The surface this nanobody covers is a patchwork of short strands, loops and one face of a helix. The strands and loops mix small hydrophobic side chains with polar and acidic ones, while the helix is lined with aspartates and glutamates. The target is a HicB family antitoxin from a type II toxin-antitoxin system of a Burkholderiales bacterium, and the sequence used here may be just one domain of that protein.

Target: MERFEYAVKLATAEEGGFVVTCRDLPQLVTQGEDEADALKEAVDAMDEVFAAYMLQGMTFPAPTKAKRGERLVAPPAETVAKAALYVAMREAGITKVQLAKKLGVDEKEVRRLLDPHYGSKLPRIAQAIDALGHRLVIGLETA

Starting nanobody (VHH): DVQLQASGGGSVQAGGSLRLSCVASQNLSRFGLMGWYRQVPGSQRERVALIRGERTKYAGSVEGRFTISRDNAKNSIYLQMNNLKPEDSAVYYCRAVGPSMYWGQGTQVTVSS

Backbone model:
Amino acid sequence: MERFEYAVKLATAEEGGFVVTCRDLPQLVTQGEDEADALKEAVDAMDEVFAAYMLQGMTFPAPTKAKRGERLVAPPAETVAKAALYVAMREAGITKVQLAKKLGVDEKEVRRLLDPHYGSKLPRIAQAIDALGHRLVIGLETA
Amino acid sequence: DVQLQASGGGSVQAGGSLRLSCVASQNLSRFGLMGWYRQVPGSQRERVALIRGERTKYAGSVEGRFTISRDNAKNSIYLQMNNLKPEDSAVYYCRAVGPSMYWGQGTQVTVSS
Repeated sequence: MERFEYAVKLATAEEGGFVVTCRDLPQLVTQGEDEADALKEAVDAMDEVFAAYMLQGMTFPAPTKAKRGERLVAPPAETVAKAALYVAMREAGITKVQLAKKLGVDEKEVRRLLDPHYGSKLPRIAQAIDALGHRLVIGLETA
Repeated sequence: DVQLQASGGGSVQAGGSLRLSCVASQNLSRFGLMGWYRQVPGSQRERVALIRGERTKYAGSVEGRFTISRDNAKNSIYLQMNNLKPEDSAVYYCRAVGPSMYWGQGTQVTVSS
């Protein structure tokens, strides 16, 4: 089961607040005034990193296990769903045109499903994942 | 090792403008997060403005008056400070965060009433 969560390190800053980094996503760096603000900024930063990976055709690294004191962070749920579709497409080795043909839709609709800044309905993303031989699973875990 | 050189400070009357510059000795693309901070003697250093990619964030006290920008081709970040007030007087520091964290040496801004 693929997970789109990464461990982040919150380091206390000399001036107060926290600097946030992620060893699995070296591009991820941000800062918050307190722990809650830092985690909120980490979600936004991770959303930006996910978008960059998808737009540049990069491979998402396997998440490493959180070390003591680290926090697990994911981007917004819609971005996670789109990242799942992106990974499913790469594993299948098919193009956006080929996926559009499988779904009976215009290629621009597939581009929208993969665009993390375009609002897409979850059933449409899940349908595309299903067409690739994967199943989108949504779970509830204690925080 | 990276050195950050801040400049553009000085004395100005209230209502005036200043533009701070921070030039890095190495390629700024290595730093995902950059910003400006300020410190009044006897107080903690406070965050003024941050930039991460295209996202900017400002302290409430400067929002609408200050603008942070980044020019990777010139290895520089800037802080445009408009409608300056006496309470903006401080030493301003730039900061770059990436694999390591660096501070500039600071530049004095003095706003007289």

All structures and binding effects here are model predictions, and experiments might show something different. Residues are numbered sequentially along each chain, without an antibody numbering scheme. In each round, a script makes replacements in the best binder so far, which we call the reference. The first reference is the starting nanobody, which cannot be placed on the target with any confidence.

## Round 1: R52T and K57T

Together, R52T and K57T yield a binder predicted to grip the target less firmly than the reference. Both replacements trade a long, positive CDR2 side chain for a short, neutral one. Losing positive charge could hurt against an acidic surface, but neither design has a reliable pose, so that is only a guess. The starting nanobody stays.

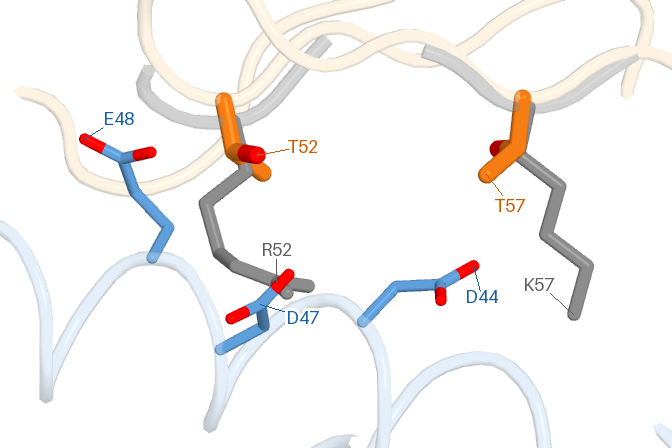
R52T and K57T near target D44, D47 and E48, with the old binder laid onto the new pose; old side chains are gray, new ones orange and target residues blue. The close-ups each come from a single predicted structure, whose polar contacts are dashed; the text follows the consensus of the predictions, so the two can differ.

## Round 2: R55N and K57H

The R55N and K57H variant's predicted affinity sinks below the reference. Again CDR2 gives up positive charge, this time for asparagine and a mostly neutral histidine. The binding mode remains uncertain and the two effects cannot be separated. Neither replacement is kept.

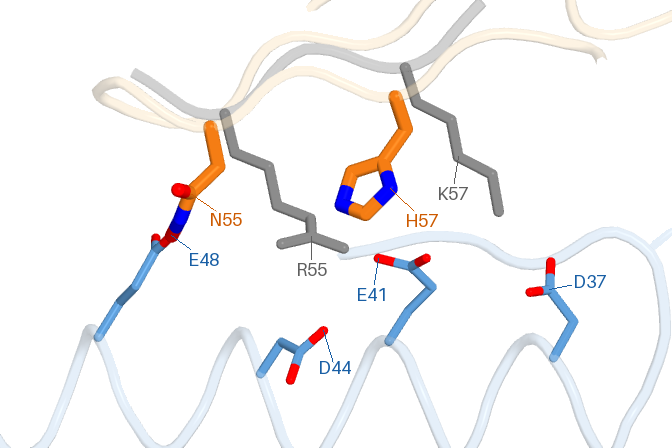
R55N and K57H with target D37, E41, D44 and E48.

## Round 3: L33I

Here's the takeaway for L33I: predicted binding deteriorates. Isoleucine is as hydrophobic as the leucine it replaces in CDR1, but branches closer to the backbone. With no trustworthy pose, contacts cannot tell us why that matters. Leucine stays.

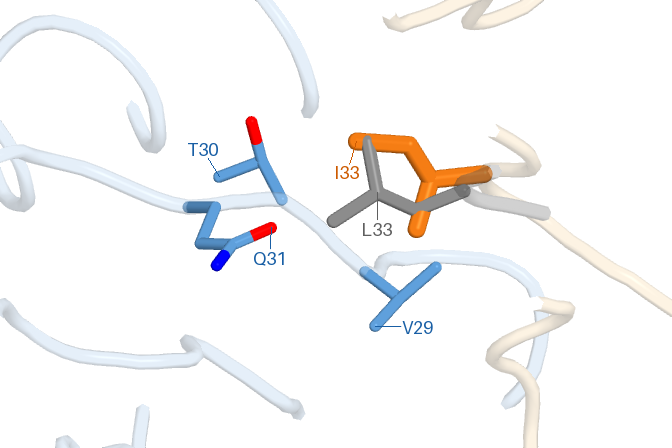
L33I beside target V29, T30 and Q31.

## Round 4: R52Y and V97I

Combining R52Y with V97I gives a binder expected to hold the target less firmly than the reference. CDR2 swaps a charge for an aromatic ring, and CDR3 gains a slightly larger hydrophobic side chain. The model still finds no convincing placement, so the cause is unclear. Both are dropped.

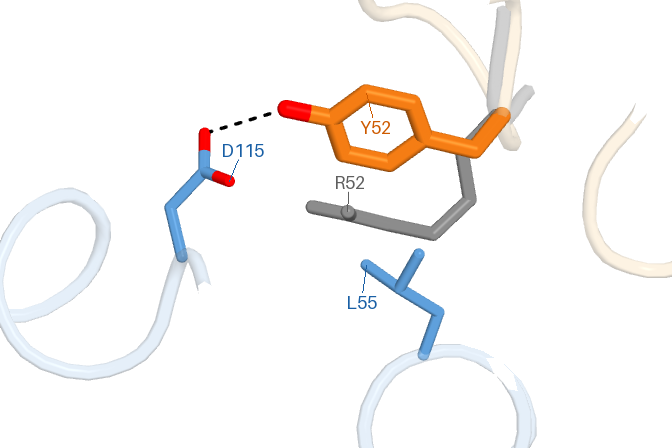
R52Y with target L55 and D115, the old binder laid onto the new pose.

## Round 5: M34V and R52P

With M34V and R52P, predicted affinity rises above the reference. For the first time there is a pose worth reading. The binder's P52 rests against target T30, while V34 in CDR1 makes no consistent contact with the target.

Valine might help by settling the binder's own structure, or proline by stiffening CDR2, but the pair arrives together and neither can claim the credit. This variant becomes the reference.

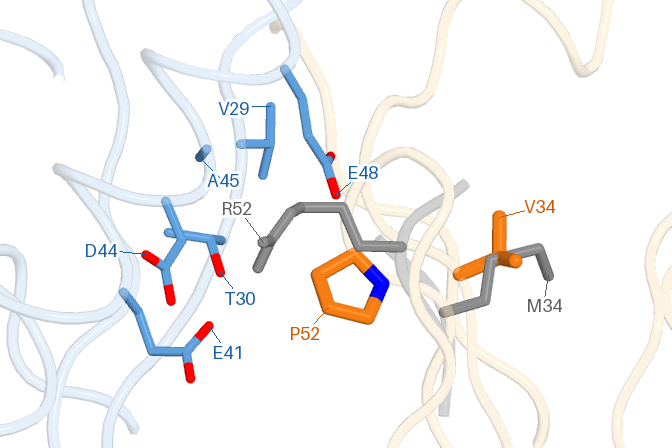
R52P and M34V with target V29, T30, E41, D44, A45 and E48.

## Round 6: R55G

The takeaway for R55G is that predicted binding deteriorates sharply. In the reference, R55 in the binder's CDR2 forms a salt bridge with E41 on the target helix. Glycine has no side chain to offer and makes the loop more flexible. The pose becomes unreliable, which suggests that this charge pair helps anchor it. R55 stays.

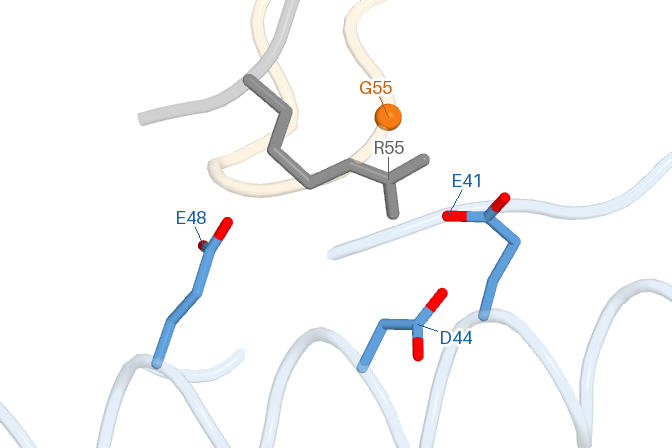
R55G near target E41, D44 and E48, with the variant laid onto the reference pose.

## Round 7: E54Y

E54Y yields a binder predicted to grip far less firmly than the reference. The binder's E54, also in CDR2, hydrogen bonds to target E48 through its backbone, and with tyrosine there the model loses confidence in the pose.

Tyrosine has the same backbone atoms, so that contact alone doesn't explain the drop. Perhaps the bulky ring disturbs how the loop sits. The replacement is discarded.

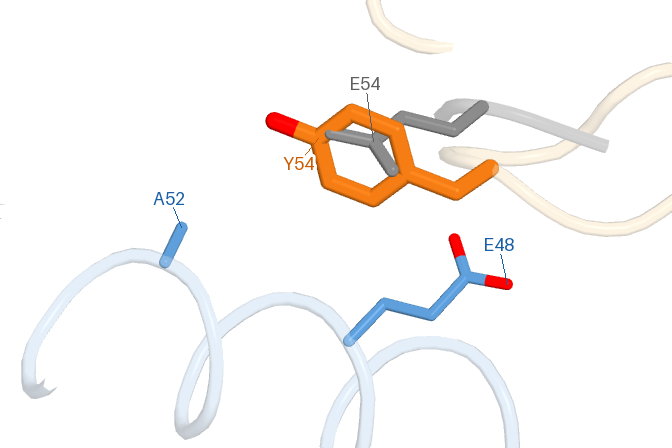
E54Y with target E48 and A52.

## Round 8: L33V and E54Y

The computed affinity of the L33V and E54Y variant falls far below the reference. The binder's L33 normally lies against target V29 and Q31, and a shorter valine may not reach as well. No dependable pose survives, but E54Y does that much alone, so we learn little about valine. The reference is unchanged.

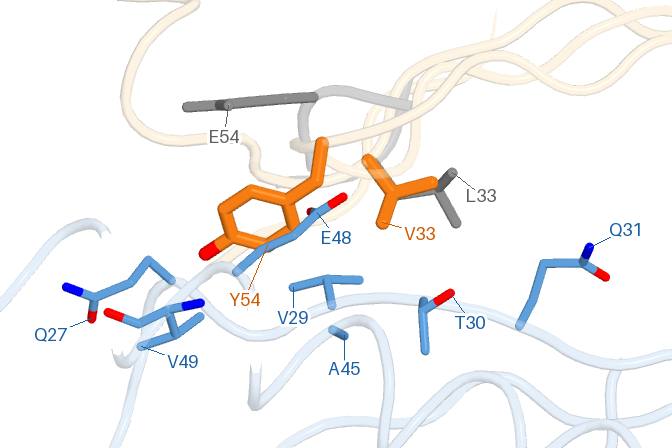
E54Y and L33V laid onto the reference pose, with target residues including V29, T30, Q31 and E48.

## Round 9: R55N

For R55N on its own, predicted binding deteriorates steeply. Asparagine can form hydrogen bonds, but it lacks the length and charge that let arginine pair with target E41. As with glycine, the binder no longer has a clear placement, so polarity alone seems insufficient. Arginine is retained.

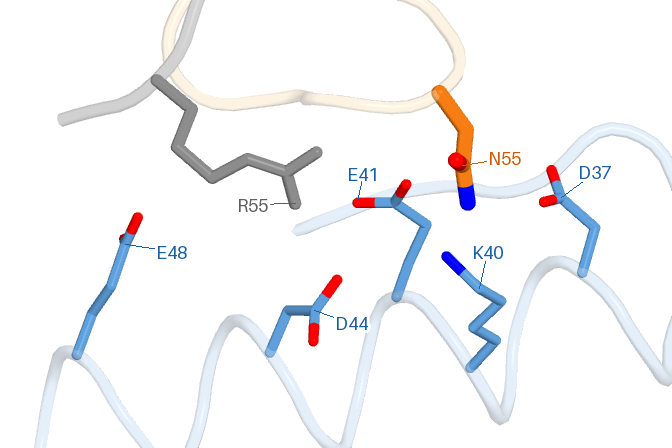
R55N laid onto the reference pose, near target D37, K40, E41, D44 and E48.

## Round 10: V97L and P99E

V97L and P99E produce a binder expected to grip more firmly than the reference. Both sit in CDR3. Where V97 touches only target V29, the longer L97 reaches V19 as well, a natural match between hydrophobic side chains. P99 has no lasting target contact, and E99 just grazes target P26.

Elsewhere, the binder's L33 now meets target T30, and its K57 gains a salt bridge with target D37. Leucine's extra reach is a tempting explanation, though removing a proline could also reshape the loop. Both replacements are carried forward.

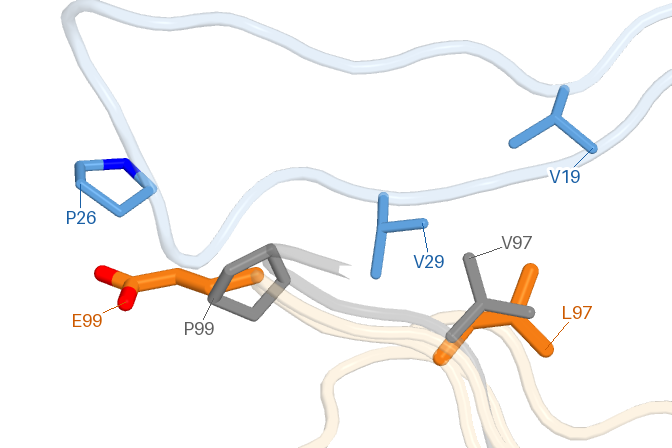
V97L and P99E with target V19, P26 and V29.

## Round 11: R55S

The R55S variant's modelled affinity sinks far below the reference. By now the binder's R55 lies along target D44, A45 and E48 and forms salt bridges with E41 and E48. Little serine cannot cover that stretch or complement its charge, and the pose turns uncertain. Glycine, asparagine and serine all point to the same likely need for a long, positive side chain. R55 remains.

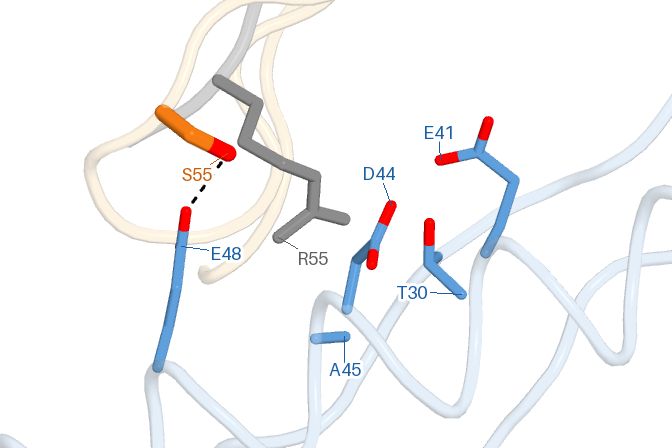
R55S with target T30, E41, D44, A45 and E48.

## Round 12: P52R

Here's the takeaway for P52R, which restores the starting residue: predicted binding improves. Proline only leans on target T30. Arginine keeps that contact, adds a hydrogen bond to it, lies against target A45 and E48, and forms salt bridges with E41, D44 and E48. Its long arm and charged tip appear well suited to joining strand and acidic helix.

The neighbors adjust. The binder's E54 loses its backbone bond to target E48, and R55 no longer lies against target D44 and E48, while M101 in CDR3 gains contact with target V19. In this background arginine is favored over proline, hinting that M34V may have been the useful half of round 5, though it is never tested alone. This is the new reference.

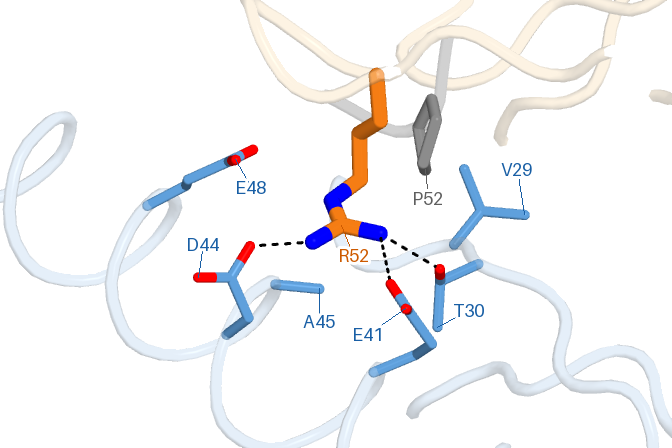
P52R with target V29, T30, E41, D44, A45 and E48.

## Round 13: L33Y

L33Y yields a binder predicted to hold on far less firmly than the reference. The binder's L33 nestles against target V29, T30 and Q31, and with tyrosine no credible pose emerges. The ring may simply be too large. Since isoleucine also fares worse, shape seems to matter here as well as hydrophobicity. Leucine is kept.

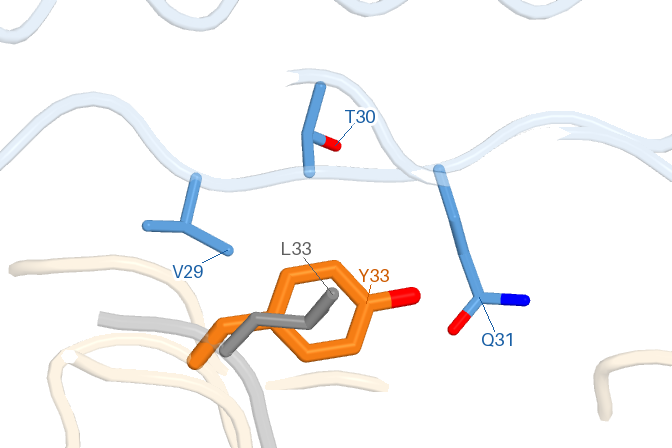
L33Y with target V29, T30 and Q31.

## Round 14: L97V and G98P

With L97V and G98P, expected affinity drops below the reference. Shortening binder residue 97 keeps its contact with target V19 but gives up V29. P98 now presses against that V29, which glycine only brushes. The binder's M101 loses target V19, while its R55 regains target D44.

Thinner coverage of V19 and V29 by residues 97 and 101 could explain the decline, but so could a proline constraining CDR3. Neither replacement is adopted.

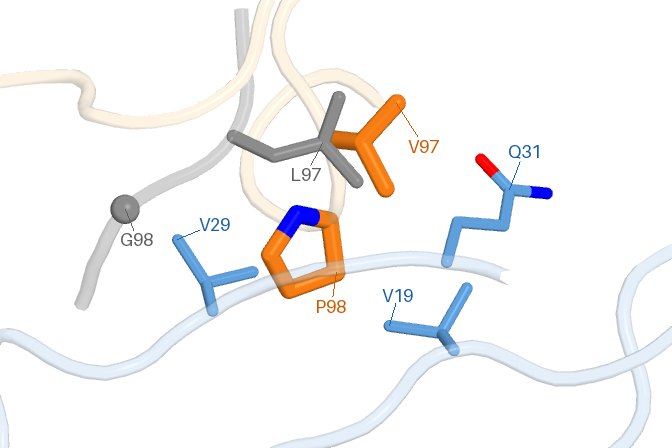
L97V and G98P with target V19, V29 and Q31.

## Round 15: L50P

The verdict on L50P is that predicted binding deteriorates greatly. Leucine and proline at this CDR2 position both make only glancing contact with target Q31. The binder's K57 loses its salt bridge with target E41, while its R47 gains a hydrogen bond to target Q31 and its R95 a salt bridge with target E15.

These exchanges don't readily explain so large a drop. Proline lacks a backbone NH and may distort the strand leading into the loop. L50 stays.

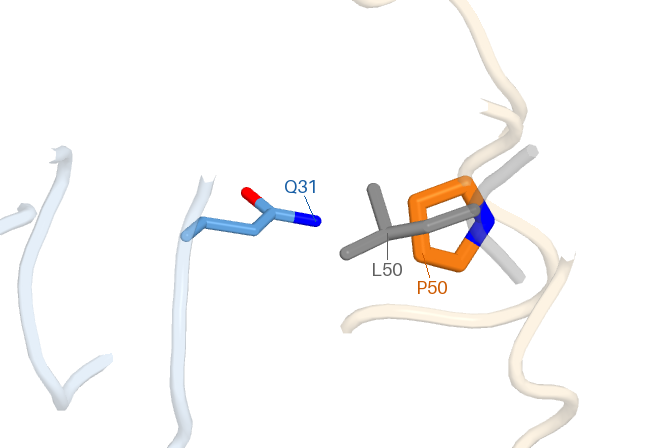
L50P beside target Q31.

## What this target wants

The best design overall comes from round 12 and differs from the start by M34V, V97L and P99E. It is predicted to bind far better than the starting nanobody, with moderate confidence in the interface.

Final nanobody: DVQLQASGGGSVQAGGSLRLSCVASQNLSRFGLVGWYRQVPGSQRERVALIRGERTKYAGSVEGRFTISRDNAKNSIYLQMNNLKPEDSAVYYCRALGESMYWGQGTQVTVSS

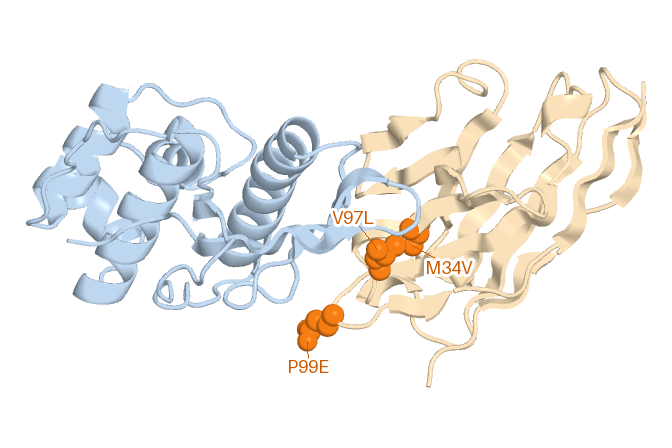
The whole final complex, with the target pale blue, the binder pale orange and side chains that differ from the start as orange spheres.

The predictions favor long, positive CDR2 side chains facing the acidic helix. The binder's R52 spans target T30, E41, D44 and E48, R55 pairs with target E41, and K57 with target D37 and E41. The evidence is strongest for the arginines, since K57 is never replaced alone.

Beside the helix, they favor medium-sized hydrophobic side chains: binder L33 against target V29, T30 and Q31, L97 across target V19 and V29, and M101 on target V19. The binder's E99 touches target P26, and V34 sits off the interface, though neither has an isolated benefit. Framework residues contribute polar contacts untested by replacement, with binder Y37 hydrogen bonding to target Q31, Q44 to the backbone of target E14, and R47 pairing with target E15.

The modelled results argue against short, neutral residues at binder position 55, isoleucine or tyrosine at 33, tyrosine at 54 and proline at 50. They favor keeping CDR2's shape and positive reach, with leucines covering the neighboring hydrophobic patch.